A binder for this site has to satisfy two kinds of chemistry at once. The target offers a greasy, partly aromatic strip along its helices, and wraps it in charged and polar side chains of both signs. A binder needs oily side chains that fill the strip, and polar ones around them that match their neighbors.

The target is a DUF86 domain-containing protein from Verrucomicrobiaceae, and the sequence shown may be one domain of it. The binder is a small helical protein of 83 residues. Every structure and every outcome below comes from computer modelling; nothing was measured at the bench.

Target sequence: MKPARGDSSRLQDILEAIEAIERHPVKDRPAFDSDELLRFFVLKHIEILGEAIFKLSTELKDRHPQVPWNKVEKTRHILVHDYFDVNWDIVWRIMEQHLPSLKHEVQKVMKFEGFKSA

Starting binder: SEERERLERLIELLSSANPRNLRSIVYFALSYLELTGRLSPRFEGDLRGLDSMSEEELEELFDEIIEELERMVEEEEEEEEEE

In the starting model, two binder helices do most of the work. On helix 1, R9 pairs with the target's D35, while L10 and L13 lie against the target's L37. On helix 2, F28, Y32 and L35 cover the greasy strip, F40 included. Each trial makes one mutation in the incumbent, the best design so far. Try to answer each question before reading on.

## Trial 1: F28Q

The binder's F28 sits on helix 2 against the target's L37, F40, F41 and K44. What happens when glutamine, polar and not aromatic, takes its place?

Prediction: F28Q is far inferior by the score, and the incumbent stays. The model finds no dependable placement for Q28, so its contacts are unknown. The likely reason is that a polar group is a poor substitute for an aromatic ring among greasy residues.

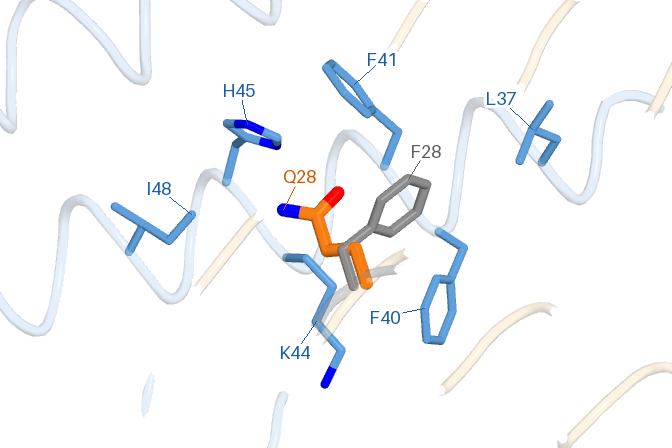
Close-up of F28Q, laid onto the earlier design's pose, with the old side chain gray, the new one orange and the target's L37, F40, F41, K44, H45 and I48 blue. Only one of the repeated predictions is pictured each time, with dashes for its possible hydrogen bonds; the discussion ignores those that don't recur across predictions.

## Trial 2: Y32E

One helical turn further on, the binder's Y32 rests on the target's E36, L37 and F40. Can an acidic glutamate hold this spot?

Prediction: Y32E is predicted to bind worse, so the incumbent is kept. E32 still touches L37 but no longer E36 or F40, and L35 also loses F40. New contacts from N21 and I25 don't make up for this. A negative charge close to the target's own E36, in place of an aromatic ring, probably hurts.

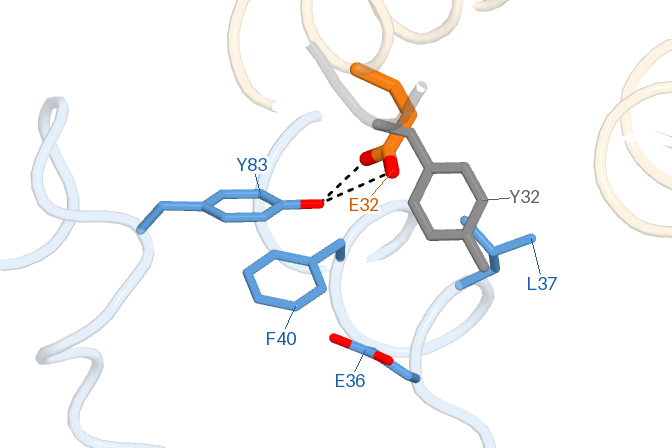
Close-up of Y32E with the target's E36, L37, F40 and Y83.

## Trial 3: L13T

The binder's L13, on helix 1, nestles against the target's H24, L37 and F41. Threonine is smaller and carries a hydroxyl. Is that enough to fill the space?

Prediction: by the score, L13T is far inferior, and the incumbent remains. T13 has no pose the model trusts. The inference is that this spot misses leucine's greasy bulk.

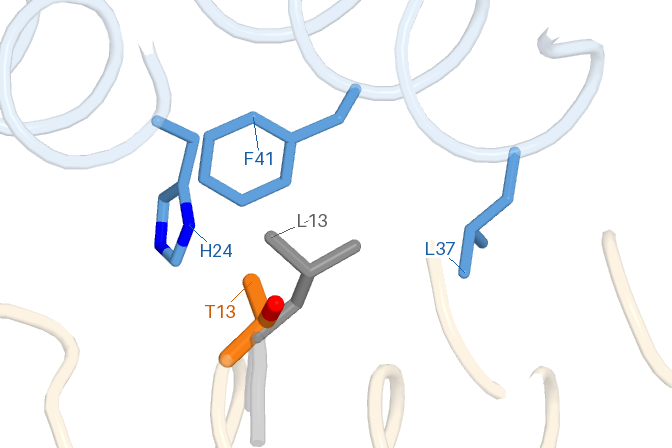
Close-up of L13T, laid onto the earlier design's pose, with the target's H24, L37 and F41.

## Trial 4: L13N

At the same position, still leucine in the incumbent and still touching H24, L37 and F41, the next mutation is asparagine. It is close to leucine in size but polar. Does size alone suffice?

Prediction: L13N is predicted to bind much worse, and is not carried forward. The contacts of N13 can't be read with confidence. Similar size doesn't appear to rescue a polar side chain facing L37 and F41.

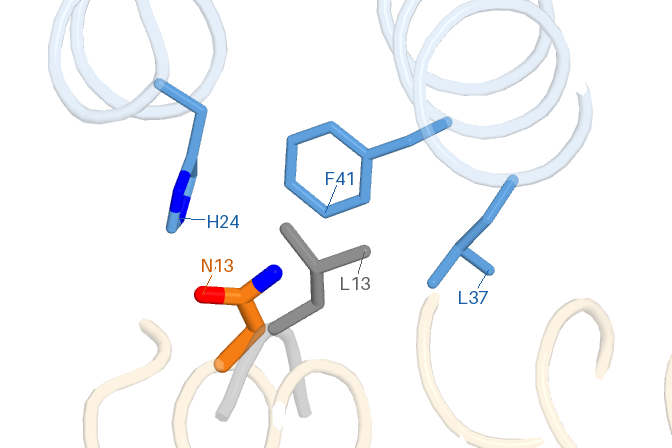
Close-up of L13N, laid onto the earlier design's pose, with the target's H24, L37 and F41.

## Trial 5: L10V

The binder's L10 lies on helix 1 against the target's L37. Valine is just as greasy but one carbon shorter. How much can that carbon matter?

Prediction: a great deal, it seems, as L10V is far inferior by the score and the incumbent holds. V10 is not placed reliably, so the explanation is tentative: the shorter side chain may fill the space beside L37 less well.

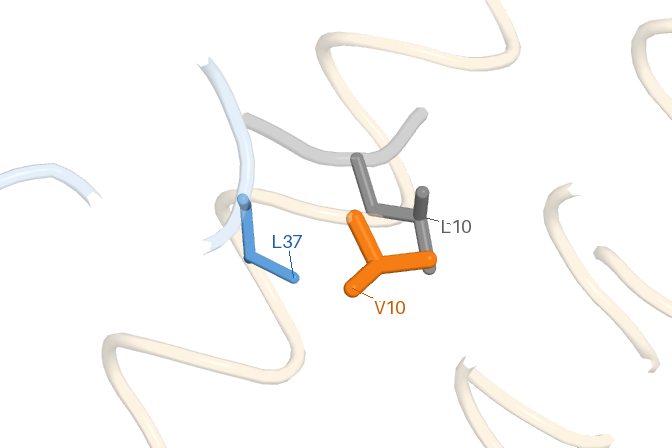
Close-up of L10V with the target's L37.

## Trial 6: S24D

The binder's S24, near the start of helix 2, touches the target's I48. Would an acidic aspartate be welcome here?

Prediction: S24D is predicted to bind worse, and the incumbent stays. The model gives no clear position for D24. A full negative charge beside greasy I48 is a plausible cause.

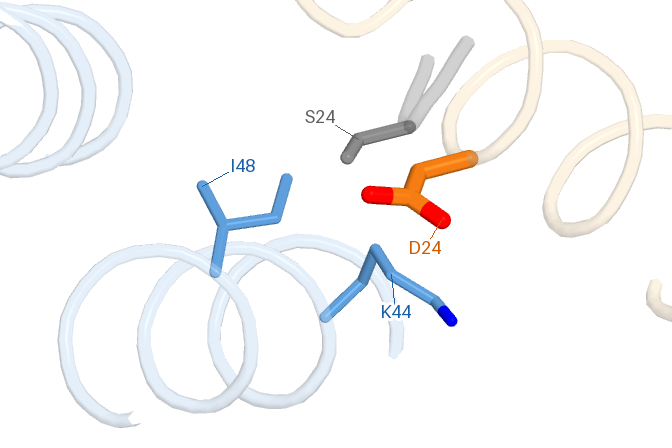
Close-up of S24D with the target's K44 and I48.

## Trial 7: D63L

The binder's D63 is on helix 4 and has no steady contact with the target. Does swapping its charge for a greasy leucine change anything?

Prediction: D63L is about level with the incumbent by the score, so the incumbent is kept. L63 touches nothing on the target either. Some contacts by N21 and I25 appear elsewhere, without a matching gain. A residue this far from the interface has little direct say in it.

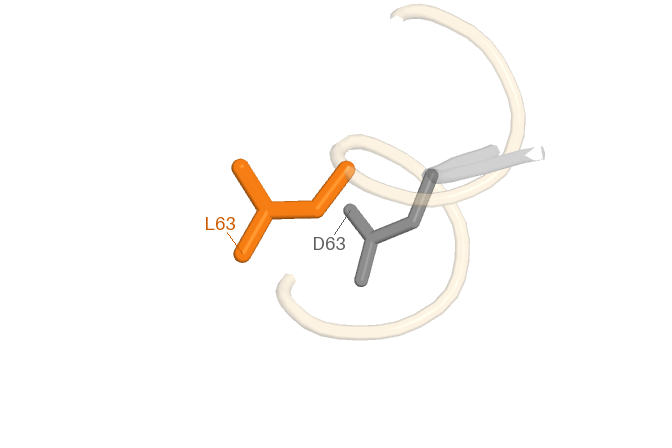
Close-up of D63L, where no target residue is close enough to be drawn.

## Trial 8: F28K

Back to the binder's F28, against the target's L37, F40, F41 and K44. What does a long, positively charged lysine do there?

Prediction: F28K is far inferior by the score and is set aside. Its new contacts are unresolved. Lysine brings a charge into greasy surroundings and, with K44 close by, probably meets repulsion too.

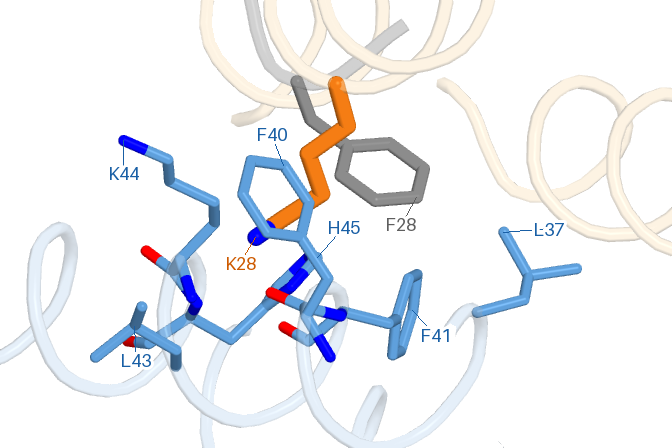
Close-up of F28K, laid onto the earlier design's pose, with the target's L37, F40, F41, L43, K44 and H45.

## Trial 9: E2R

The binder's E2, at the beginning of helix 1, has no steady contact with the target. The mutation reverses its charge. Is there anything to gain or lose?

Prediction: E2R is predicted to bind better and becomes the new incumbent. R2 itself still makes no steady contact. Elsewhere, N21 now touches the target's E16, S24 hydrogen-bonds to H45, and I25 reaches F41. How a change at position 2 would bring this about isn't clear from the contacts.

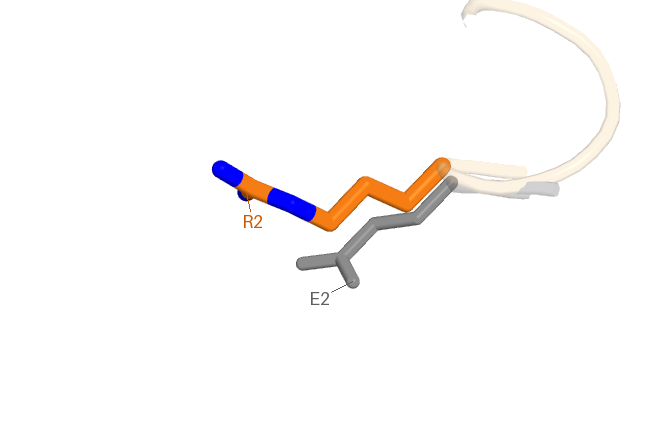
Close-up of E2R, with the old binder laid onto the new pose and no target residue close enough to be drawn.

## Trial 10: F28Y

Tyrosine keeps the aromatic ring of the binder's F28 and adds one hydroxyl. Will the pocket formed by the target's L37, F40, F41 and K44 accept it?

Prediction: F28Y is far inferior by the score, and the E2R design remains the incumbent. Y28 can't be placed with confidence. Keeping the ring is evidently not enough in the model; the added polar group may fit badly among greasy neighbors.

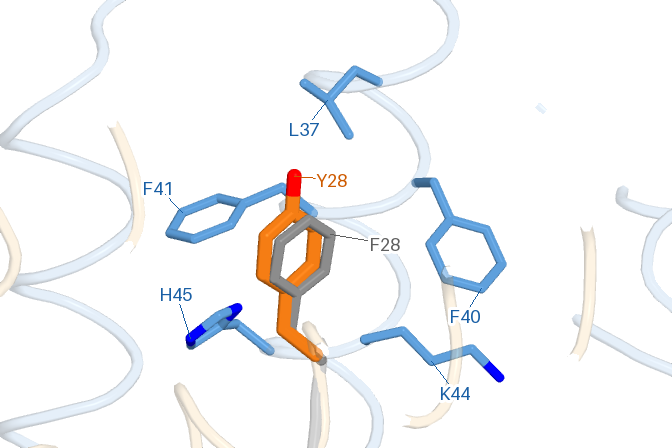
Close-up of F28Y, laid onto the earlier design's pose, with the target's L37, F40, F41, K44 and H45.

## Trial 11: L13I

The binder's L13 still touches the target's H24, L37 and F41. Isoleucine has the same atoms in a different branching pattern. Does shape alone matter?

Prediction: L13I is superior by the score, and is the new incumbent. I13 touches the same three residues. In the loop, R20 gains a salt bridge with the target's E19 and N21 a hydrogen bond to the backbone of E16, while F28 loses K44. Isoleucine keeps the greasy bulk, and its shape may simply fit better.

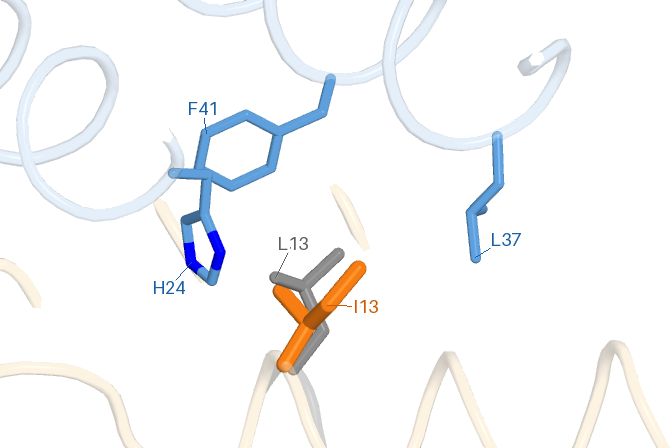
Close-up of L13I with the target's H24, L37 and F41.

## Trial 12: R23E

The binder's R23, on helix 2, sits near the target's R5, a pair of like charges. Does a glutamate improve matters?

Prediction: R23E is predicted to bind worse, despite a new salt bridge between E23 and the target's K2. The incumbent stays. R20 loses A118 and S31 loses K44, which may offset the new pairing, though the contacts don't settle it.

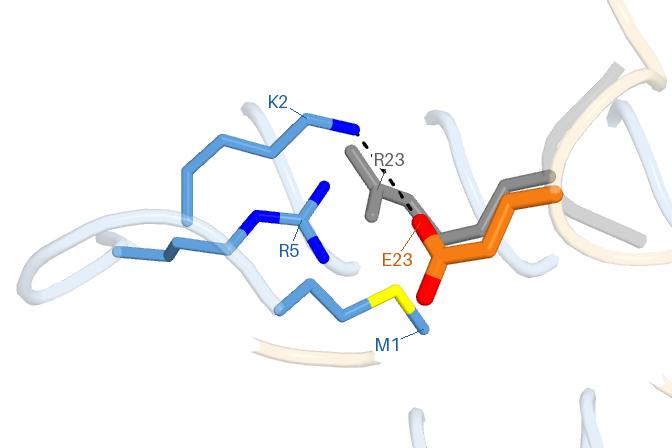
Close-up of R23E with the target's M1, K2 and R5.

## Trial 13: R9H

The binder's R9, on helix 1, forms a salt bridge with the target's D35 and lies along L37. Can histidine, shorter and mostly uncharged, stand in?

Prediction: R9H is far inferior by the score, so the incumbent is unchanged. H9 has no trustworthy pose. Weakened charge pairing with D35 is the likeliest cause.

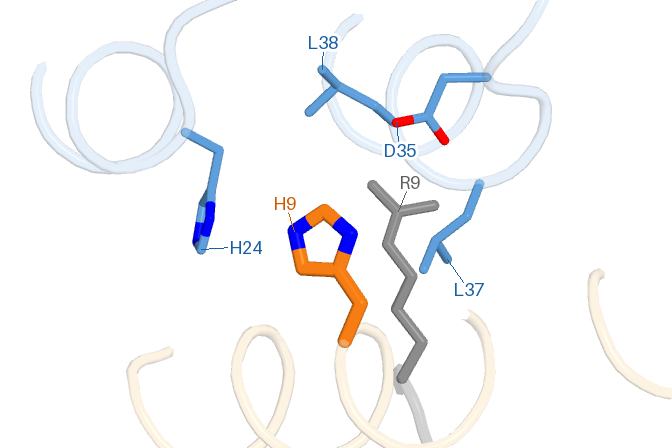
Close-up of R9H with the target's H24, D35, L37 and L38.

## Trial 14: A17E

The binder's A17 lies in the loop between helices 1 and 2, without steady contact. What might a longer, acidic side chain do there?

Prediction: A17E is predicted to bind much better, and becomes the new incumbent. E17 comes only marginally close to the target's R23, whose opposite charge may attract it. Nearby, P19 now meets E16, and R20 hydrogen-bonds to Q12 and touches L15, but R20 loses A118 and N21 its bond to the backbone of E16. So slight a direct contact doesn't fully explain so large a gain.

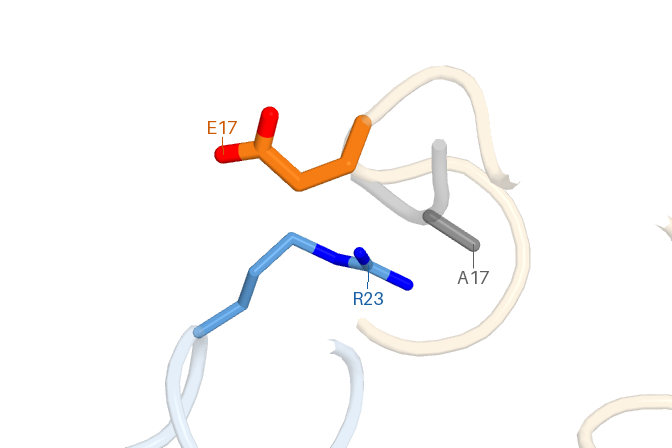
Close-up of A17E with the target's R23.

## Trial 15: S24V

In the incumbent, the binder's S24 touches the target's A17 and H45 and hydrogen-bonds to H45. Would greasy valine do better?

Prediction: S24V is inferior by the score, and the incumbent is kept. V24 touches more of the target, reaching D13, E16, A17 and I48, but gives up the hydrogen bond to H45. R20 also loses its hydrogen bonds to Q12 and the backbone of S117. Lost polar pairing probably outweighs the added greasy contact.

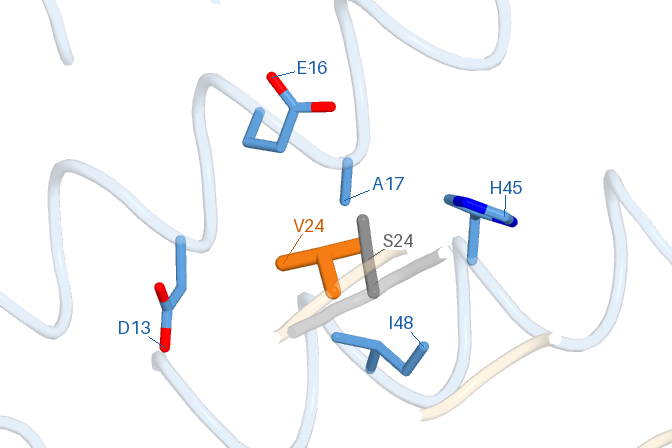
Close-up of S24V with the target's D13, E16, A17, H45 and I48.

## Trial 16: I13M

The binder's I13 touches the target's H24, L37 and F41. Methionine is also greasy, but unbranched and more flexible. Is it an equal?

Prediction: I13M is predicted to bind much worse, and the incumbent stands. M13 keeps L37 and F41 but loses H24, and R20 loses Q12 and L15. The likely reason is that a floppier side chain fills this spot less well.

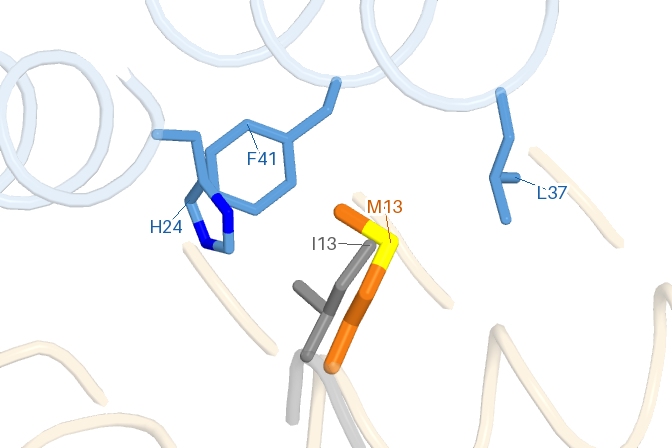
Close-up of I13M with the target's H24, L37 and F41.

## The best design

The overall best is the starting binder with E2R + L13I + A17E, predicted to bind far better than the start.

Final binder: SRERERLERLIEILSSENPRNLRSIVYFALSYLELTGRLSPRFEGDLRGLDSMSEEELEELFDEIIEELERMVEEEEEEEEEE

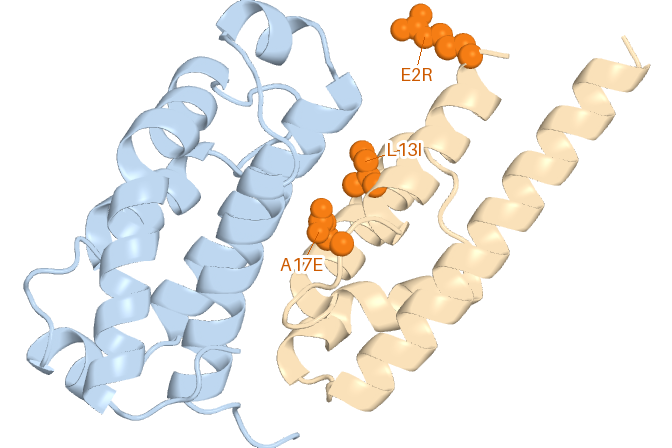
The whole final complex, with the target pale blue, the binder pale orange and the side chains that differ from the start shown as orange spheres.

## What this target wants from a binder

The predictions favor a greasy core facing the target's L37, F40 and F41. Position 28 wants phenylalanine: glutamine, lysine and even tyrosine all fall far behind. Position 13 wants a branched, greasy side chain, isoleucine ahead of leucine, with threonine, asparagine and methionine far worse. Leucine is favored over valine at position 10, and tyrosine over glutamate at position 32.

Around that core, charge and polarity need to match. Arginine at position 9 suits D35, and histidine is a poor replacement. Serine at position 24 is favored over both aspartate and valine, so neither a charge nor extra grease helps there. Arginine at position 23 beats glutamate, and in the final model it pairs with D13.

Glutamate at position 17, near the target's R23, and arginine at position 2 are both favored, but their contacts explain little, so they are weaker guides to other designs. What to avoid is clearer: polar or charged groups in the greasy core, and trimming or loosening the side chains that fill it.